Nanobody Mutations at the Surface of Holo-[Acyl-Carrier-Protein] Synthase

A phenylalanine, flanked in sequence by an arginine and a histidine, marks the site considered here on bacterial holo-[acyl-carrier-protein] synthase. The binder is a nanobody of 125 residues. Nothing here is measured experimentally: all structures and effects on binding are computational predictions.

Target sequence: MIHGIGTDIVKISRIERSLQRTEGFAEKIFVSGEIEYCASKAYPAQHFAANFAMKEAFIKAFGISSAPGMRFHDFALRHYDDGRPFIELGGATKKLFDEKKLKTAHVSISHDTDYAVAFVVIEC

Starting nanobody: QVQLQESGGGLVQAGGSLRLSCAASGHTSSINTVGWFRQAPGKEREFVGAILLVMDRKSYADSVKDRFTISRDNAKNTVYLEMNNLKPEDTAVYYCAATDEYAALSTHEGAYPYWGQGTQVTVSS

Structure prediction before any mutation:
Amino acid sequence: MIHGIGTDIVKISRIERSLQRTEGFAEKIFVSGEIEYCASKAYPAQHFAANFAMKEAFIKAFGISSAPGMRFHDFALRHYDDGRPFIELGGATKKLFDEKKLKTAHVSISHDTDYAVAFVVIEC
Amino acid sequence: QVQLQESGGGLVQAGGSLRLSCAASGHTSSINTVGWFRQAPGKEREFVGAILLVMDRKSYADSVKDRFTISRDNAKNTVYLEMNNLKPEDTAVYYCAATDEYAALSTHEGAYPYWGQGTQVTVSS
Repeated sequence: MIHGIGTDIVKISRIERSLQRTEGFAEKIFVSGEIEYCASKAYPAQHFAANFAMKEAFIKAFGISSAPGMRFHDFALRHYDDGRPFIELGGATKKLFDEKKLKTAHVSISHDTDYAVAFVVIEC
Repeated sequence: QVQLQESGGGLVQAGGSLRLSCAASGHTSSINTVGWFRQAPGKEREFVGAILLVMDRKSYADSVKDRFTISRDNAKNTVYLEMNNLKPEDTAVYYCAATDEYAALSTHEGAYPYWGQGTQVTVSS
């Protein structure tokens, strides 16, 4: 069963400008593990944009009108050894996910030179 | 501490426009999201719209989508709610709310620890 589907498209240059011009931007949005991962890449802004797109897509798939405030730090984009992405949940968001008896949040990421996109499907 | 003050409410005829302001003071650098809520007499407070400041990302309730617009002036620490094509059912006390946590564009009032006192908007038919 599908609980919800979410997608988000993020302009990479917008993320890059925020990283350069807004003090504490990365720390406000991403957990330390996400920051370390993205910063290790040849083109960090591309990966930060993908991580942000995942967070927005997850919230849309979950249904923002039916939940207490979700925090961006409650979930993170992680990667298996083969590079495939997955979503790690924690905090109040993990508890609410489990209370609603949701099973798995699946994610797919794509990006080009200008945009990053994420699709999230929440299975129940 | 963050303090919020709404202004710009008043009486307007149906089809008219108003712009509400939400001025923030205190530790304003910690504010991440500003939301607008409203409460009509005898009803529960409901979500109107919100802005995630760091990304200029906005969301609106379906009932006000395409009529209401959120904007901001960072230099003045002020968020605006532009309300166009107002209807009698838009009559309510309007509140701005803020969170210093990284809550996404939450529609739930429980995500917002800081609230203004409200400003009355009355739309006559």

Residues are numbered sequentially along each chain, without an antibody numbering scheme. Every mutation is in the binder and is made on the best design so far.

1. T107E replaces a CDR3 threonine whose contacts are unknown, since the starting design cannot be placed reliably on the target. After T107E, the binder is predicted to hold on about as tightly as before. The glutamate rests against target I64 and S65 but finds no charged partner, which may explain the lack of gain. The mutation is not kept.

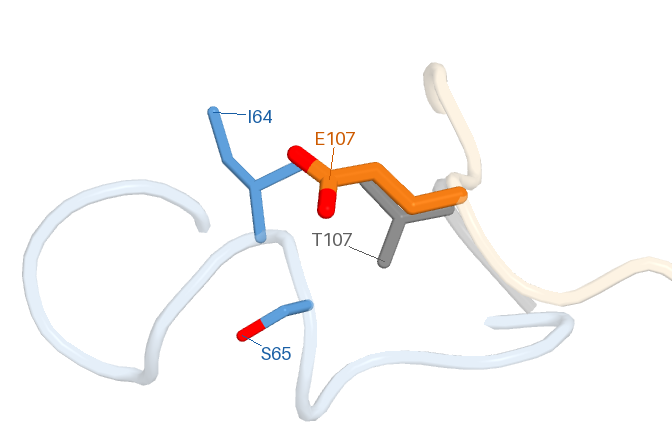
T107E beside target I64 and S65, with the old side chain in gray, the new one in orange and target residues in blue. Each close-up shows one of several predicted models, with close polar atoms joined by dashes; the description keeps to bonds found in a majority of the models.

2. S106R changes the neighbouring CDR3 serine, whose contacts are likewise undefined. With S106R in place, the binder is expected to bind better. The arginine forms a salt bridge with E56 on a target helix, and this long, positive side chain plausibly gives the loop an anchor that serine cannot. The variant becomes the best design so far.

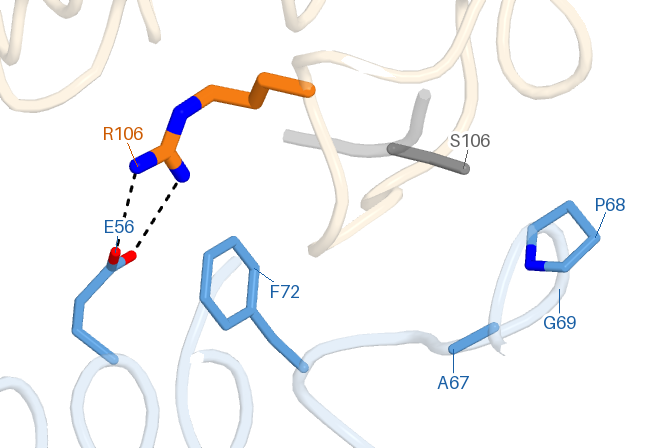
S106R with target E56, A67, P68, G69 and F72.

3. M55L alters a CDR2 methionine that lies against target R14, I15, F25 and F52 and makes a backbone hydrogen bond to R14. Predicted binding goes down. Leucine retains the hydrogen bond and the hydrophobic partners but no longer packs against R14, and binder L52 loses contact with target F72. A branched side chain probably fits this patch less well than flexible methionine, which stays.

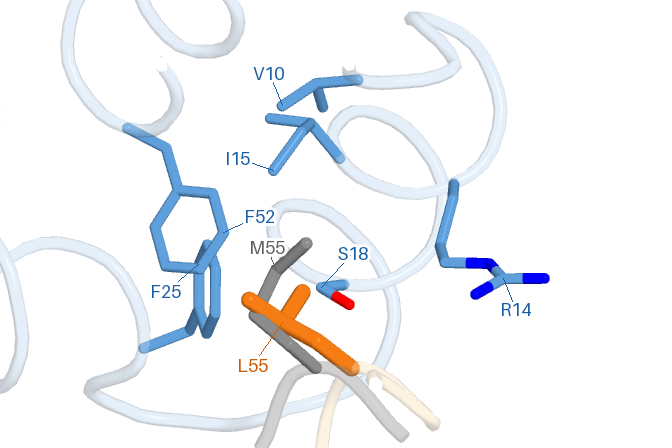
M55L among target V10, R14, I15, S18, F25 and F52.

4. L52V shortens the CDR2 leucine that touches two target phenylalanines, F52 and F72. The mutation leaves a much weaker binder in the prediction, with no dependable placement on the target. Valine is also hydrophobic, so the likely problem is shape: it is shorter, branches nearer the backbone and may not reach both rings. Leucine is retained.

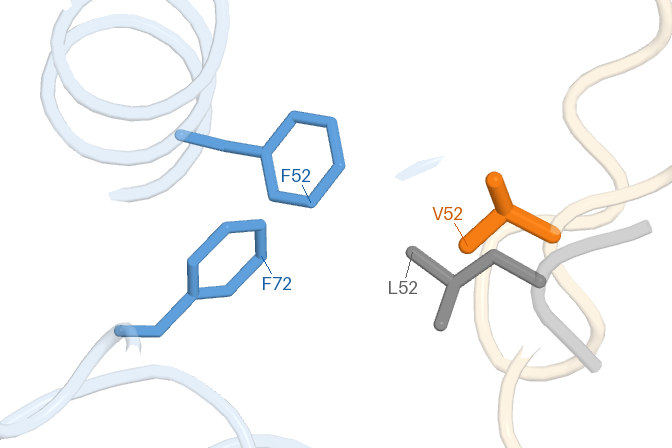
L52V with target F52 and F72.

5. Y102N replaces a CDR3 tyrosine that contacts target K28 and F72 and shares a main-chain hydrogen bond with F72. The variant appears, in the model, to bind more strongly than the best design so far. Asparagine keeps that bond, settles against target R71 and H73, and hydrogen-bonds to H73, suggesting that a small polar group suits this spot. Elsewhere, binder D100 takes over the salt bridge to R71 from binder E101, binder R57 gains contact with target F52, and binder M55 loses its bond to target R14. Y102N is carried forward alongside S106R.

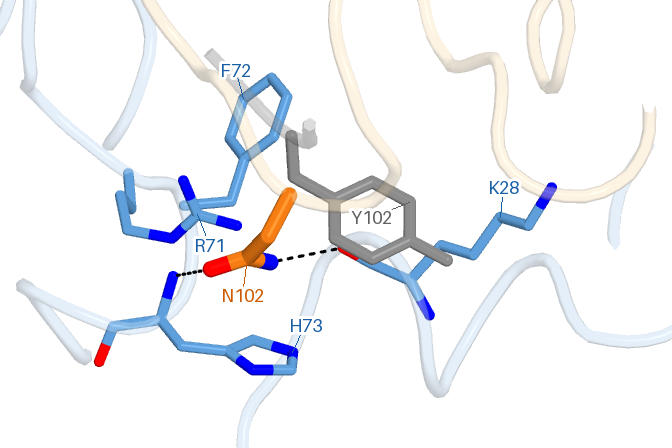
Y102N with target K28, R71, F72 and H73.

6. R57V removes a CDR2 arginine that forms a salt bridge with target D8, hydrogen-bonds to the backbone of target I9 and lies against target F52. For this binder, the mutation is predicted to hinder binding. Valine only grazes target R14. Binder M55 and D56 gain backbone hydrogen bonds to R14, but these apparently cannot replace the arginine's hold on the target strand. The variant is set aside.

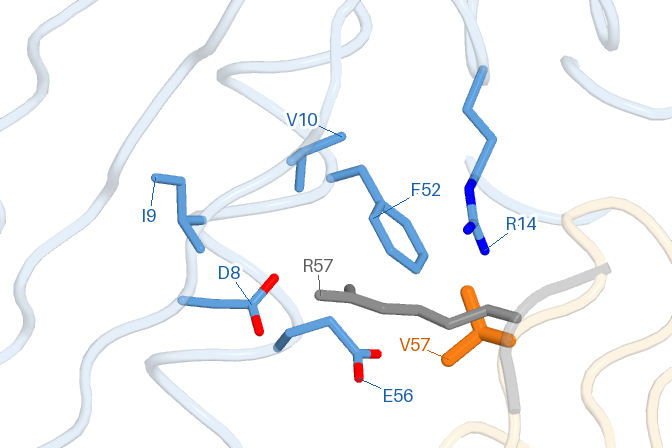
R57V with target D8, I9, V10, R14, F52 and E56.

7. G110R adds a long side chain at a CDR3 glycine that only brushes target P68. After G110R, the modelled binder holds on about as tightly as the best design so far. The arginine lies against P68 and binder M55 regains its bond to target R14, but the added charge has no partner. The position seems peripheral, and glycine stays.

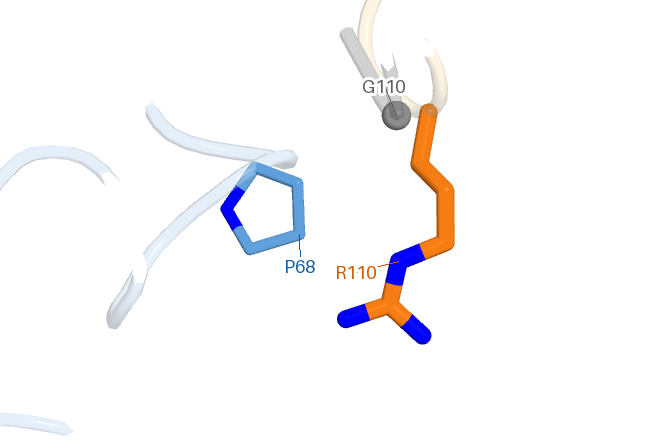
G110R beside target P68.

8. L105F enlarges a CDR3 leucine that sits against target I64 and P68. With L105F in place, computed binding is essentially the same. The ring keeps both contacts and also reaches target I59, so there is room for bulk, but additional hydrophobic surface here seems to earn nothing. The mutation is not adopted.

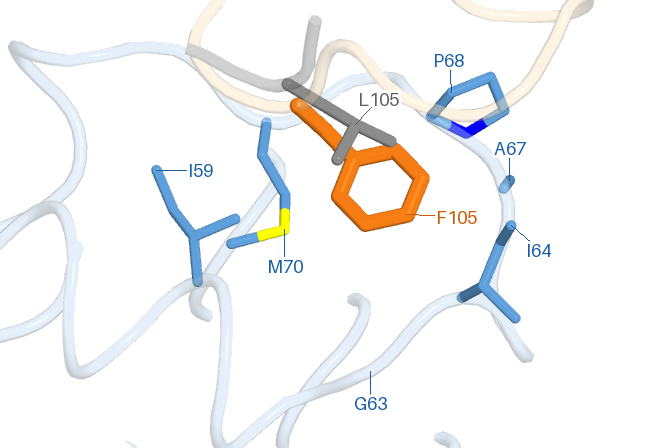
L105F with target I59, G63, I64, A67, P68 and M70.

9. R57S returns to the CDR2 arginine that engages target D8, I9 and F52, this time substituting a small polar residue. Predicted binding falls relative to the best design so far. Serine makes only glancing contact with target R14, while binder D56 gains a backbone hydrogen bond to it. Since valine and serine both do worse, the position probably needs the reach and positive charge of arginine, which remains.

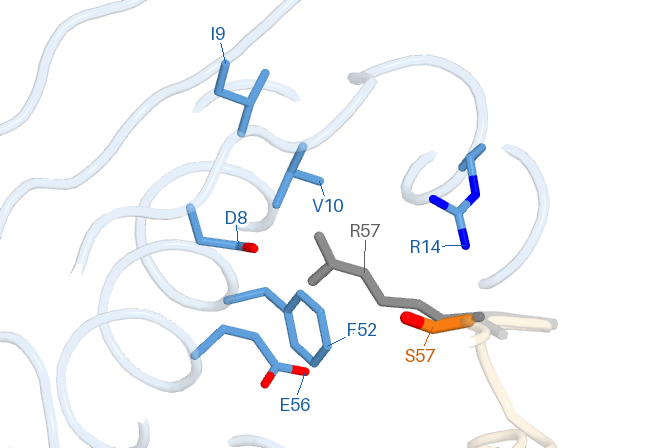
R57S with target D8, I9, V10, R14, F52 and E56.

10. R106G strips away the CDR3 side chain that pairs with target E56. This leaves a weaker predicted binder. Glycine makes no lasting contact, and the losses spread: binder R57 and N102 give up hydrogen bonds to target I9 and H73, respectively, and binder A104 leaves target R71. Together with the earlier serine, this suggests that the salt bridge steadies the wider interface, although glycine's flexibility may also matter. Arginine is kept.

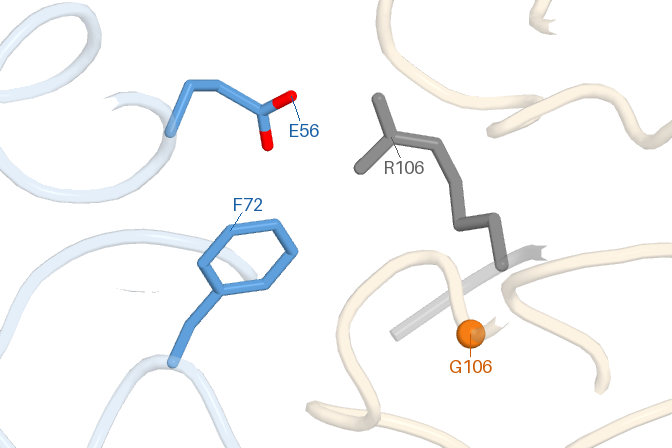
R106G with target E56 and F72.

11. H108D places a negative charge at the CDR3 histidine that rests on target S65 and P68. The variant seems, by prediction, to bind far less strongly than the best design so far, and it has no reliable bound arrangement. A carboxylate may be costly to bury against these uncharged residues, though no contacts are available to confirm this. Histidine stays.

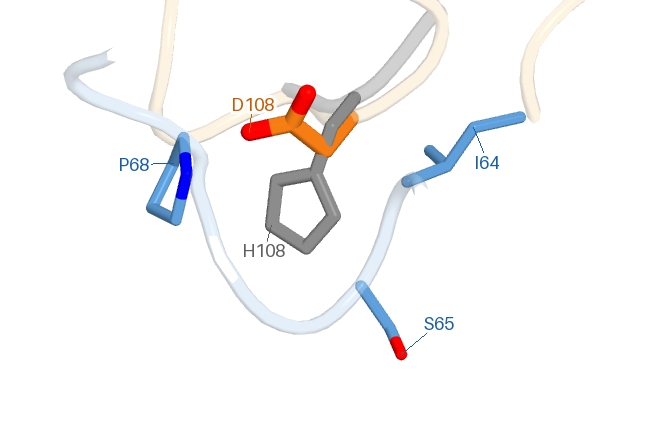
H108D, with the variant laid onto the earlier design's pose, beside target I64, S65 and P68.

12. D100K reverses the charge of the CDR3 aspartate paired with target R71. The mutation is expected to hinder binding. Lysine, presumably repelled by R71, finds no stable contact. Binder E101 resumes the salt bridge and binder L105 touches target S66, but binder V54 loses contact with target T22, and binder R57 and N102 lose their hydrogen bonds to the backbone of target I9 and F72. Aspartate is retained.

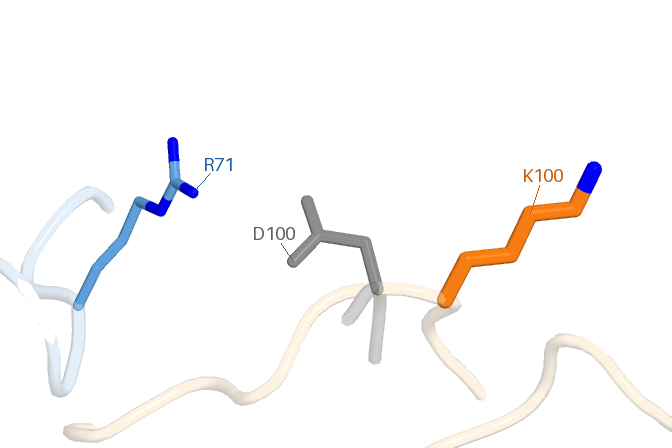
D100K beside target R71.

13. H108T puts a small, neutral residue in place of the histidine lying on target S65 and P68. After H108T, the binder is predicted to hold on about as tightly as the best design so far. Threonine hydrogen-bonds to the backbone of target I64, apparently an even trade for the lost packing. The imidazole ring therefore seems dispensable, but the mutation brings no gain and is not kept.

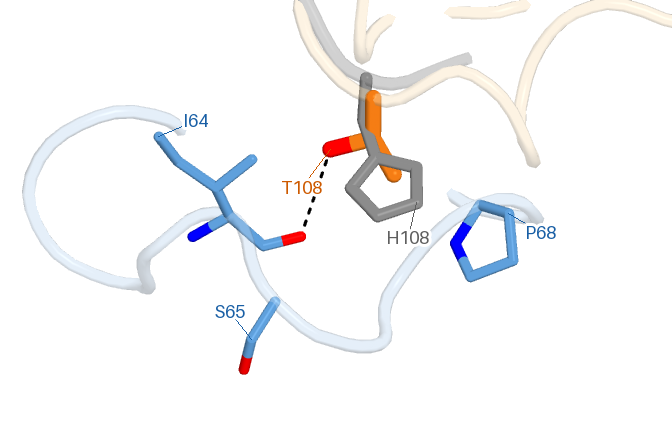
H108T with target I64, S65 and P68.

14. L105S exchanges the leucine touching target I64 and P68 for a small polar residue. With L105S in place, the binder is expected to bind better. Serine still contacts P68 and adds a hydrogen bond to the backbone of target A67. Given that phenylalanine gained nothing, this loop probably rewards a well-placed hydroxyl more than bulk. Binder M55 also recovers its bond to target R14, although binder framework R72 now lies near that same positive residue. The variant becomes the best design so far.

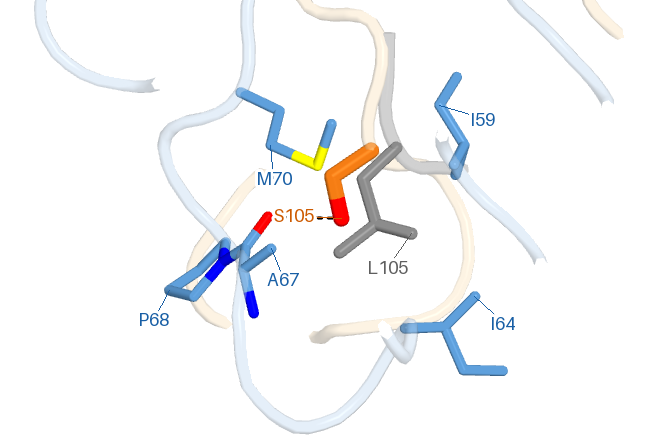
L105S with target I59, I64, A67, P68 and M70.

15. H108F substitutes a larger, nonpolar ring for the histidine against target S65 and P68. Computed binding goes down. Phenylalanine touches only P68, while binder A104 loses contact with target I59 and binder S105 stops packing on P68. The like-charge approach of binder R72 to target R14 also disappears, without rescuing the variant. All the residues tried at 108 are consistent with a preference for a polar, uncharged side chain, and histidine remains.

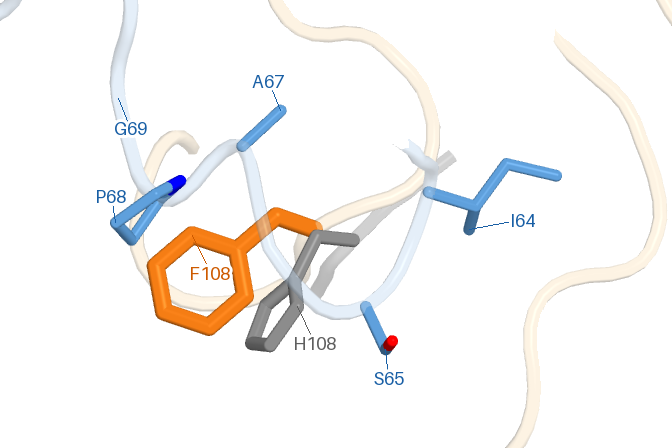
H108F with target I64, S65, A67, P68 and G69.

The best design overall is Y102N/L105S/S106R. It is predicted to bind far better than the starting nanobody, with moderate confidence in its modelled interface.

Final nanobody: QVQLQESGGGLVQAGGSLRLSCAASGHTSSINTVGWFRQAPGKEREFVGAILLVMDRKSYADSVKDRFTISRDNAKNTVYLEMNNLKPEDTAVYYCAATDENAASRTHEGAYPYWGQGTQVTVSS

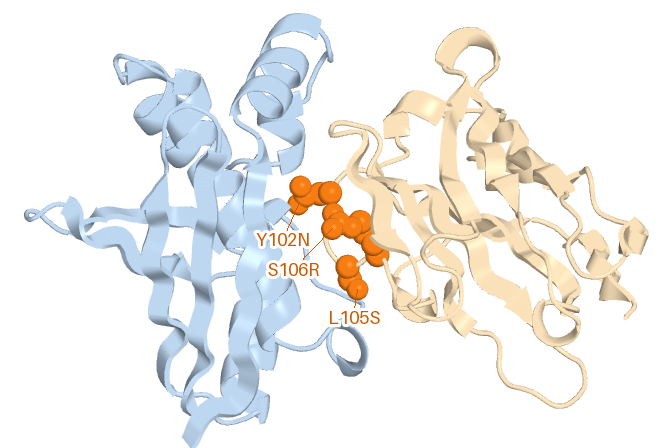
The final complex, with the target in pale blue, the binder in pale orange and the side chains that differ from the start as orange spheres.

The predictions favor a binder that combines complementary charges with closely fitted hydrophobic contacts. Arginines at binder positions 57 and 106 meet the target's acidic residues, with R57 bridging D8 and E56 in the final model and R106 pairing with E56. An aspartate at 100 answers target R71. In CDR2, leucine at 52 fits against target F52 and F72, and methionine at 55 covers the patch formed by target R14, I15, F25 and F52.

Along the target stretch from I64 to H73, the predictions favor modest polar side chains in CDR3: asparagine at 102, serine at 105, and histidine or threonine at 108. Binder V54 and A104 also contribute packing and backbone hydrogen bonds, but neither is tested by mutation. Glutamate at 107, arginine at 110 and phenylalanine at 105 bring no predicted benefit. The changes to avoid are removing either anchoring arginine, reversing the charge at 100, substituting valine at 52 or leucine at 55, and placing aspartate or phenylalanine at 108.